The target was a type II toxin-antitoxin system RelE/ParE family toxin from Sporolactobacillus, possibly a single domain of it.

Target sequence: MIISISPMAQVDLKEIKKYIESELENSEAAINTITKITKSIHRLSEFPDSGALLSSKASIQIDCRFLIVGSYFVFYRHERDHIYVLRVLYGRRDYMKILFGDSHNNS

Starting antibody Fv, numbered sequentially along each chain: VH: EVQLVESGGGLVQPGGSLRLSCAASGFTISDYDINWVRQAPGKGLEWVGFIRDEAEGGTTEYSTSVKGRFTISRDNSKNTLYLQMNSLRAEDTAVYYCARTKFAPIFKFWGQGTLVTVSS VL: DIQMTQSPSSLSASVGDRVTITCRASSSINQLHWYQQKPGKAPKLLIYDASNLQSGVPSRFSGSGSGTDYTLTISSLQPEDFATYYCQQGDSTPLTFGQGTKLEIK

In silico complex, binder last:
Amino acid sequence: MIISISPMAQVDLKEIKKYIESELENSEAAINTITKITKSIHRLSEFPDSGALLSSKASIQIDCRFLIVGSYFVFYRHERDHIYVLRVLYGRRDYMKILFGDSHNNS
Amino acid sequence: EVQLVESGGGLVQPGGSLRLSCAASGFTISDYDINWVRQAPGKGLEWVGFIRDEAEGGTTEYSTSVKGRFTISRDNSKNTLYLQMNSLRAEDTAVYYCARTKFAPIFKFWGQGTLVTVSS
Amino acid sequence: DIQMTQSPSSLSASVGDRVTITCRASSSINQLHWYQQKPGKAPKLLIYDASNLQSGVPSRFSGSGSGTDYTLTISSLQPEDFATYYCQQGDSTPLTFGQGTKLEIK
């Protein structure tokens, strides 16, 4: 099982770390939060379908799953022997717009 | 240094309109979610609504008590947020705060508030 | 909507007392924050994510809880702790606050 973290998900993780370190002024919590998220991503190599289907949460037809890690959602796809981590977002954010955009044409 | 300064509060009759401003300094408002939170005199805090940062599409959400009457907008050239309040009611009387959030709805940065009084 | 109910609505206590304020959510939540508000001032963040003490907040403040039941504790009350305290859920919009707990120092 191969886990690929997208460039955007890598930026998401860096921004979460920076937010907790800088705005909330807690470097230890930042490291702990990122560690919990990355450990949960690595468990997908053994349990690739353990995340809930995004389609079950909304009336959308998307082959996408998510894990909940504290207050954060890890969005990913499982295709054969690959796991693609798409985004890591705070659960209350408008993740549908972030994942799929507001100007996307259905082509 | 992060600062938020509300203005535009005052006395208005029921059914009237008023526009509040939230001037931001020390940061770019389009990079953050900006919320309005109000507090009626002697009462608790009530979230009014917010506008999301531009990276998340800049969309708005409102509490049910104000939806359809209040509109949040942003003028990036002035680094200023607005709350347009229409069809005002006595229960809209409150101190209105703007507050900055980013990823989590954790309200660390607040303005000092501006008072809106809706009375005949 | 998730309703937040604080208990008690008010209390009086002496300097040095241990004070506990509770907050109950109408459904299970993951994100709970505590604020202090003094008269004429904007709220001040004390604790985020149930138990993380915000920078600059005295260590006598602590938070605990999960699911629907959360507590804020002041281990040794000081004169400057006279204020109203609010909990707030961050799980879903509309974001909601508890009705507040007014703490008066005897």
């Amino acid at each position: 099982m191969i886990i690929s973290i997208s460039p955007m998900a890598q930026v998401d993780l860096k921004e979460i770390k920076k937010y907790i370190e800088s705005e909330l002024e807690n470097s230890e919590a930042a490291i702990n939060t990122i560690t919990k998220i990355t450990k949960s991503i690595h468990r997908l190599s053994e349990f690739p379908d353990s995340g809930a289907l995004l389609s079950s949460k909304a009336s959308i037809q998307i082959d996408c799953r998510f894990l909940i890690v504290g207050s954060y959602f890890v969005f990913y796809r499982h295709e054969r022997d690959h796991i693609y981590v798409l985004r890591v977002l705070y659960g209350r954010r408008d993740y549908m717009k972030i994942l799929f955009g507001d100007s996307h044409n259905n082509s | 240094e992060v600062q938020l300064v509300e203005s535009g509060g005052g006395l208005v009759q029921p059914g009237g309109s008023l526009r509040l401003s939230c001037a931001a300094s020390g940061f770019t408002i389009s990079d953050y979610d900006i919320n309005w939170v109000r507090q009626a005199p002697g009462k608790g805090l009530e979230w009014v609504g917010f506008i999301r940062d531009e990276a998340e599409g800049g969309t708005t959400e409102y509490s049910t008590s104000v939806k359809g009457r209040f509109t949040i907008s942003r003028d990036n050239s002035k680094n200023t947020l607005y709350l347009q309040m229409n069809s005002l009611r006595a229960e809209d009387t409150a101190v209105y705060y703007c507050a900055r959030t980013k990823f989590a709805p954790i309200f660390k940065f607040w303005g000092q508030g501006t008072l809106v009084t809706v009375s005949s | 909507d998730i309703q937040m109910t604080q208990s008690p609505s008010s209390l009086s206590a002496s300097v040095g007392d241990r004070v506990t304020i509770t907050c109950r959510a109408s459904s299970s939540i993951n994100q709970l924050h505590w604020y202090q508000q003094k008269p004429g001032k904007a709220p001040k963040l004390l604790i985020y994510d149930a138990s993380n003490l915000q920078s600059g907040v005295p260590s006598r403040f602590s938070g605990s809880g999960s699911g629907t039941d959360y507590t804020l504790t002041i281990s040794s009350l000081q004169p400057e702790d006279f204020a109203t305290y609010y909990c707030q859920q961050g799980d879903s919009t509309p974001l909601t606050f508890g009705q507040g707990t007014k703490l008066e120092i005897k």

All structures and binding effects described here were computed, and none was measured.

The first mutant changed light serine 92 to aspartate and left predicted binding about the same. Both side chains only grazed target Arg92, so the new negative charge found no salt bridge. The starting design remained the running best.

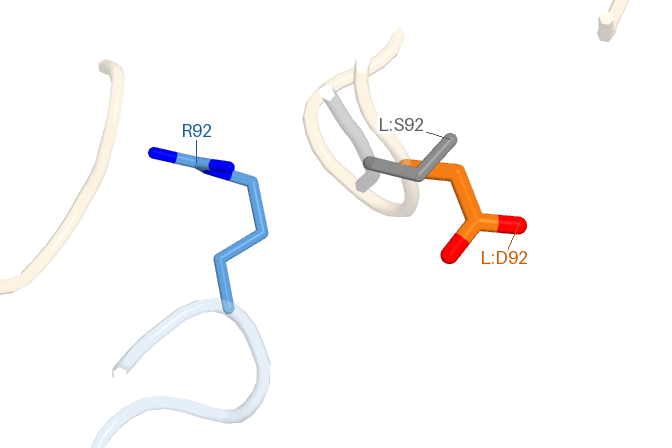
Light serine 92 to aspartate near target Arg92, with the old side chain gray, the new one orange and the target blue. Throughout, dashed lines are the polar contacts of just the one model drawn; the text counts only contacts that most of the models share.

Heavy glycine 57 to threonine with heavy arginine 100 to alanine was predicted to impair binding severely. Heavy Gly57 had brushed target Lys97, and heavy Arg100 had formed a salt bridge with target Glu23. Losing that charge pair was a plausible cause, but the mutant could not be placed reliably and the edits were not separated.

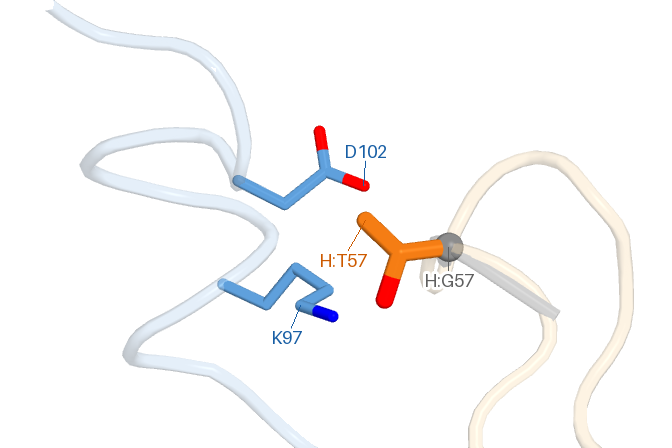
Heavy glycine 57 to threonine, laid onto the earlier pose, with target Lys97 and Asp102.

With heavy phenylalanine 50 to tyrosine and light asparagine 30 to leucine, the modelled interface improved. Light Asn30 had only skimmed target Gly70 and Ser71, whereas leucine packed against target Ile68 and Phe73 and hydrogen-bonded to Ser71 through its backbone. Heavy Tyr50 lost the phenylalanine's packing on target Arg92. Covering a hydrophobic patch seemed the likelier source of the gain, although neither edit was tested alone. Both entered the running best.

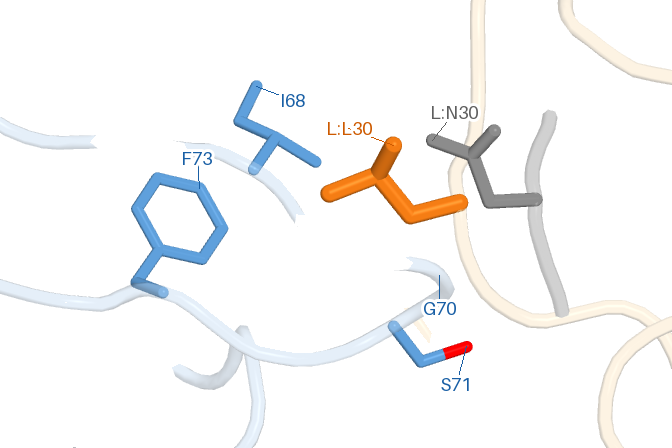
Light asparagine 30 to leucine with target Ile68, Gly70, Ser71 and Phe73.

Light serine 55 to threonine made no clear difference to the prediction and was not kept. Threonine preserved the hydrogen bond to the backbone of target Glu25, though not the serine's packing on that residue.

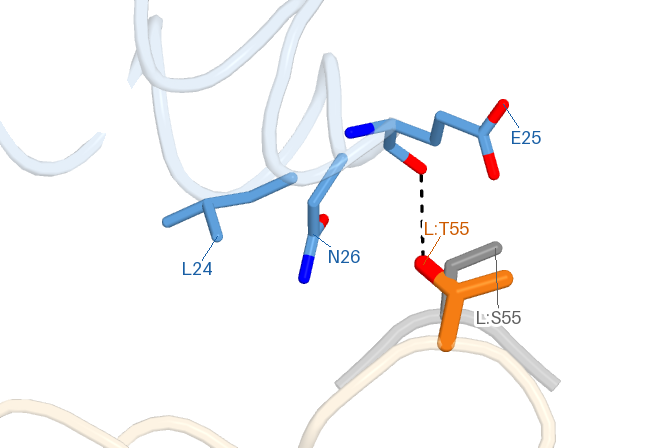
Light serine 55 to threonine with target Leu24, Glu25 and Asn26.

Light aspartate 91 to phenylalanine was predicted to boost binding. The aspartate had hardly reached target Arg93, while phenylalanine lay against target Gly91, Arg92 and Arg93 and made a backbone-to-backbone hydrogen bond with Arg93. Aromatic rings pack well against arginine, which may explain why this basic loop preferred one to an acid. The mutant became the running best.

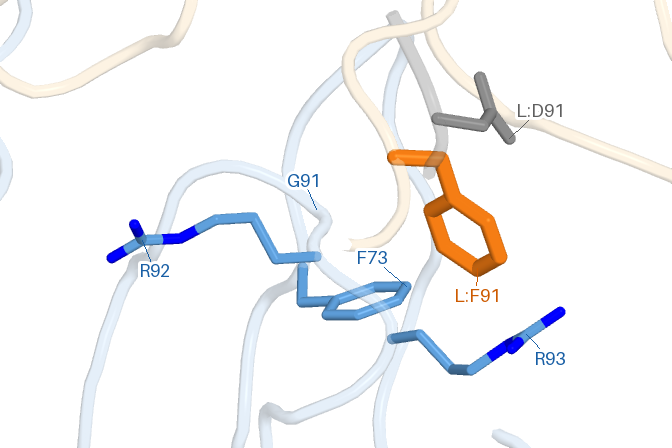
Light aspartate 91 to phenylalanine with target Phe73, Gly91, Arg92 and Arg93.

Changing heavy lysine 108 to arginine was neutral in the calculation, and lysine stayed. Either base hydrogen-bonded to the backbone of target Glu23 and formed a salt bridge with target Glu25. The arginine's extra packing on Glu25 brought no evident benefit.

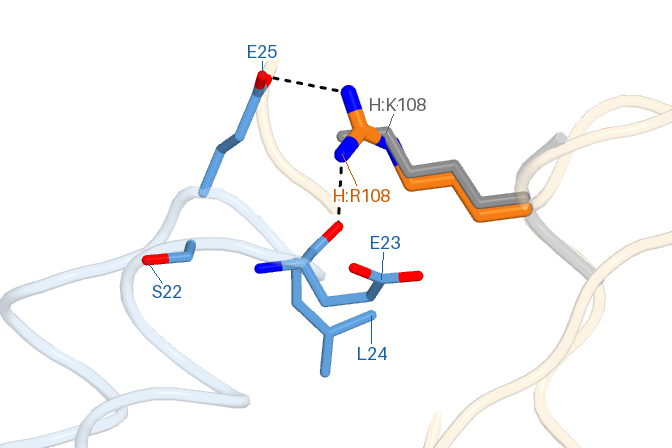
Heavy lysine 108 to arginine with target Ser22, Glu23, Leu24 and Glu25.

Heavy arginine 52 to isoleucine with heavy lysine 102 to arginine left predicted binding essentially unchanged. Isoleucine removed a positive charge close to target Arg92, and heavy Arg102 formed a salt bridge with target Glu15, where lysine had only brushed target Tyr19 and Glu23. A hydrogen bond from light Ser92 to target Arg93 was lost, perhaps offsetting these changes. Neither edit was retained.

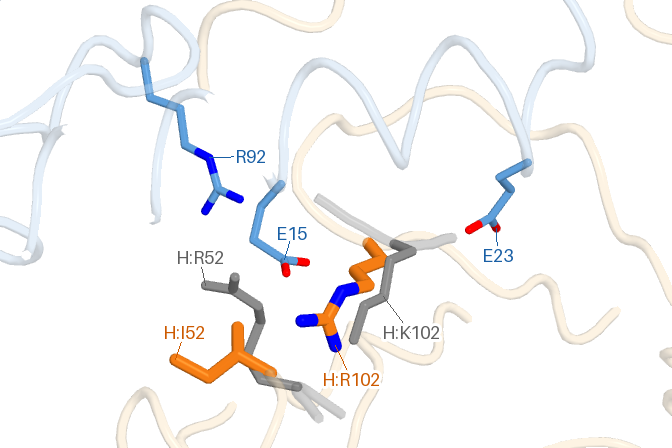
Heavy lysine 102 to arginine and heavy arginine 52 to isoleucine with target Glu15, Glu23 and Arg92.

Heavy aspartate 33 to asparagine with light leucine 95 to lysine was strongly favored by the calculation. Neither position, in CDR-H1 and CDR-L3 respectively, made steady target contact before or after. Elsewhere, light Ser27 and the backbone of light Ser28 gained hydrogen bonds to target Arg93, while light Leu30 stopped packing on target Gly91. An indirect effect on the loops was possible, but the contacts did not explain so large a gain. Both edits joined the running best.

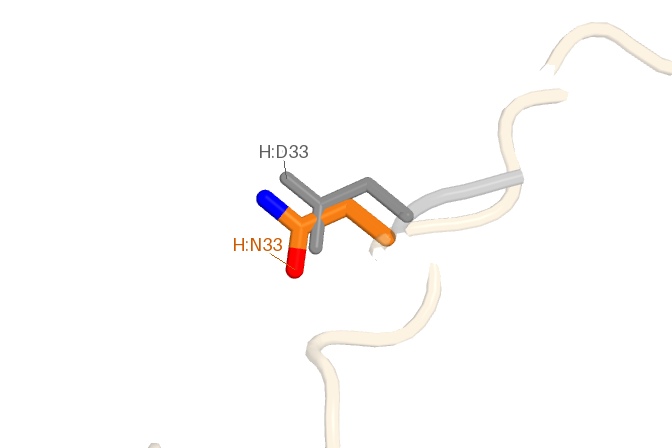
Heavy aspartate 33 to asparagine, with no target residue close enough to draw.

When heavy alanine 104 to serine was combined with light serine 55 to threonine, the modelled interface deteriorated sharply. Heavy Ser104 still packed against target Tyr19 and Tyr90, as alanine had, and added a hydrogen bond to Tyr19. Light Thr55 bonded to the backbone of target Leu24 and Glu25. Because the threonine had been neutral in an earlier design, the likelier cost was placing a polar hydroxyl against two aromatic rings. The mutant was discarded.

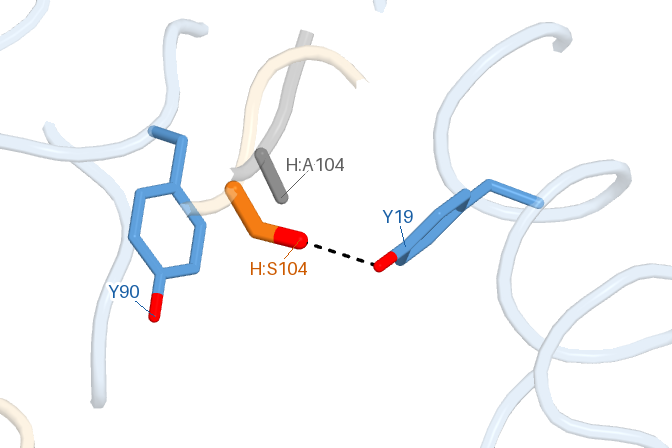
Heavy alanine 104 to serine with target Tyr19 and Tyr90.

Heavy phenylalanine 109 to tyrosine was predicted to diminish binding and was dropped. Both rings packed on target Glu23, and the hydroxyl gained no target partner. Light Ser27 and Ser28 lost their hydrogen bonds to target Arg93, and light Gln31 lost its bond to the backbone of target Gly91, suggesting a shift in how the antibody sat.

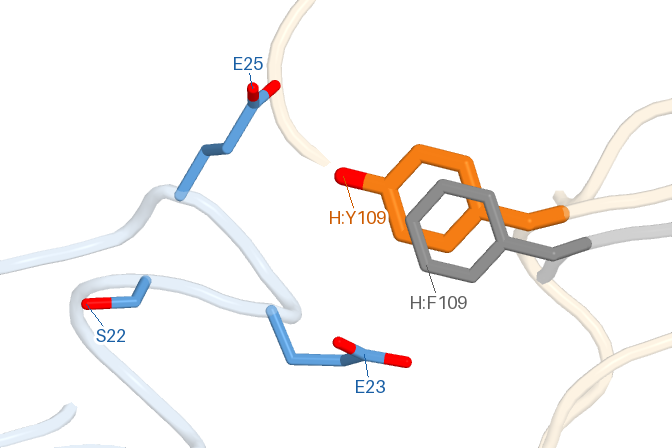
Heavy phenylalanine 109 to tyrosine with target Ser22, Glu23 and Glu25.

The calculation heavily disfavored heavy isoleucine 106 to alanine with light glutamine 31 to isoleucine, and found no dependable binding arrangement. Heavy Ile106 had lightly touched target Tyr19, Leu24 and Tyr90. Light Gln31 had packed on target Ser71 and Tyr90 and hydrogen-bonded to the backbone of Ser71 and Gly91, which an isoleucine side chain cannot do. Either edit could have been responsible, and neither was kept.

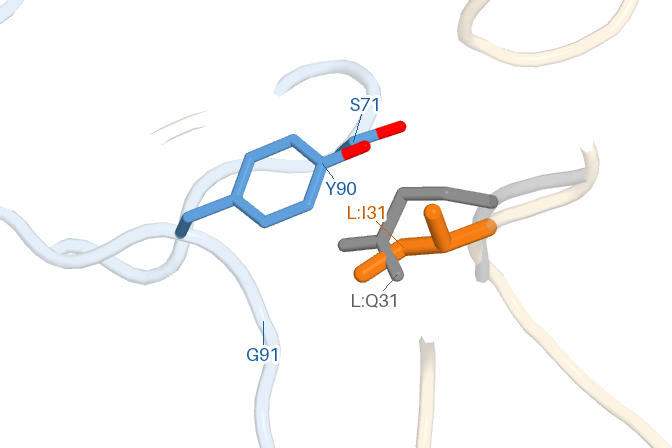
Light glutamine 31 to isoleucine with target Ser71, Tyr90 and Gly91.

Light glutamine 54 to arginine with light serine 55 to leucine was predicted to impair binding. The glutamine had hydrogen-bonded to the backbone of target Leu24, but arginine made no lasting contact. Leucine packed on target Glu25, as serine had. The lost bond may have mattered, along with the loss of light-chain bonds to target Gly91 and Arg93. The running best stood.

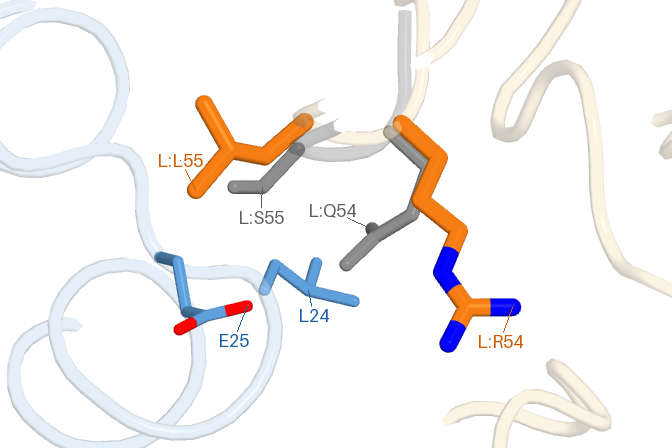
Light serine 55 to leucine and light glutamine 54 to arginine with target Leu24 and Glu25.

The modelled interface deteriorated with light asparagine 52 to valine, which was set aside. Asparagine had made no steady contact, and valine only grazed target Asn26, so the local contacts explained little. The same light-chain bonds to target Gly91 and Arg93 disappeared, although heavy Glu56 and Phe103 gained contact with Arg93.

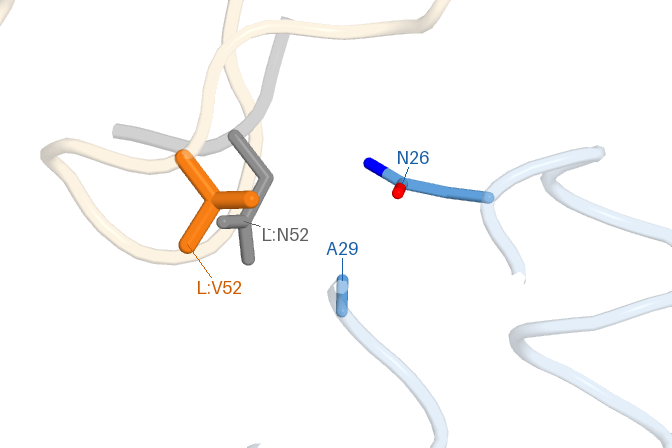
Light asparagine 52 to valine with target Asn26 and Ala29.

Reverting heavy tyrosine 50 to phenylalanine and light phenylalanine 91 to aspartate was disfavored by the calculation. Heavy position 50 gave up only a marginal contact with target Arg92. Light Asp91 lost the ring's packing along target Gly91 to Arg93 and the backbone bond to Arg93, consistent with the earlier gain from phenylalanine alone. The running best kept both aromatic residues unchanged.

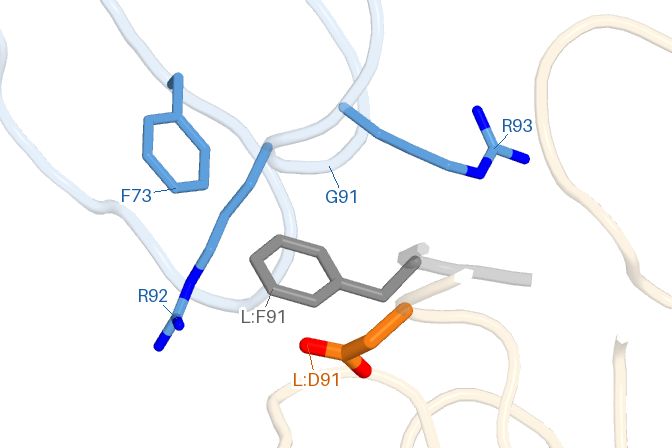
Light phenylalanine 91 to aspartate with target Phe73, Gly91, Arg92 and Arg93.

Light tyrosine 48 to phenylalanine, a framework edit, was predicted to diminish binding. Tyrosine had packed on target Leu24 and hydrogen-bonded to target Asn26. Phenylalanine packed more broadly, on target Ile20, Leu24, Asn26 and Ala29, but lacked that bond, and light-chain bonds to target Gly91 and Arg93 were again lost. The wider packing apparently did not compensate, and tyrosine was retained.

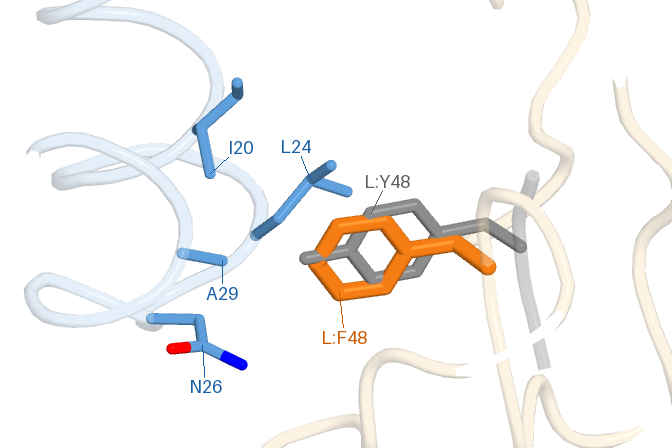
Light tyrosine 48 to phenylalanine with target Ile20, Leu24, Asn26 and Ala29.

Light aspartate 49 to asparagine with light serine 55 to lysine had no clear effect on predicted binding and was not adopted. Asparagine kept the aspartate's hydrogen bonds to target Ser71 and Tyr90, suggesting that they did not need a charge. Lysine added a salt bridge with target Glu25, without net gain.

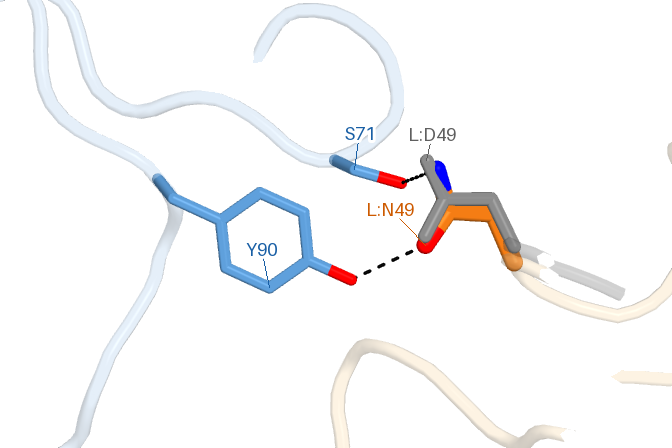
Light aspartate 49 to asparagine with target Ser71 and Tyr90.

The overall best design carried heavy Asn33 and Tyr50 and light Leu30, Phe91 and Lys95. It had a confidently modelled interface and was predicted to bind far better than the start.

Final sequence: VH: EVQLVESGGGLVQPGGSLRLSCAASGFTISDYNINWVRQAPGKGLEWVGYIRDEAEGGTTEYSTSVKGRFTISRDNSKNTLYLQMNSLRAEDTAVYYCARTKFAPIFKFWGQGTLVTVSS VL: DIQMTQSPSSLSASVGDRVTITCRASSSILQLHWYQQKPGKAPKLLIYDASNLQSGVPSRFSGSGSGTDYTLTISSLQPEDFATYYCQQGFSTPKTFGQGTKLEIK

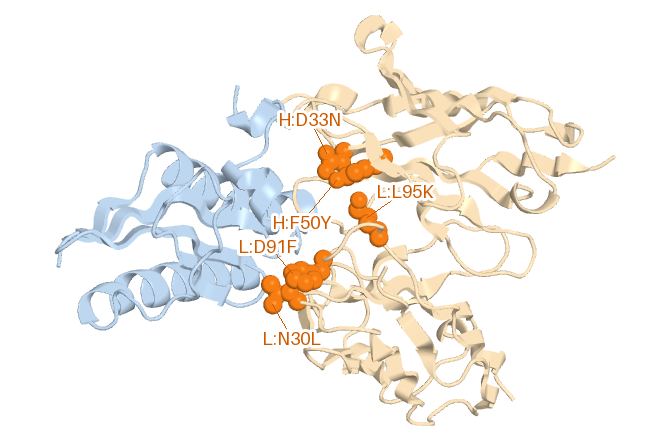
The final complex, with the target pale blue, the binder pale orange and the changed side chains as orange spheres.

For this target, the predictions favored nonpolar side chains at heavy Phe103, Ala104 and Pro105 over the target's Tyr19 and Tyr90 surface, and positive charges at heavy 100 and 108 facing target Glu23 and Glu25, with heavy Phe109 alongside. On the light chain, they favored a hydrophobic residue at 30 against target Ile68 and Phe73, an aromatic ring at 91 along target Gly91 to Arg93, and hydrogen-bonding side chains at 31, 48, 49 and 54. Heavy Asn33 and light Lys95 were favored as a pair despite making no steady contact.

The predictions argued against adding a hydroxyl at heavy 109 or, probably, heavy 104, removing the one at light 48, and placing valine at light 52. Mutants that stripped heavy Arg100 or light Gln31 fared very poorly, though each carried another edit. Extra salt bridges to target Glu15 or Glu25 brought no predicted gain in the combinations tried.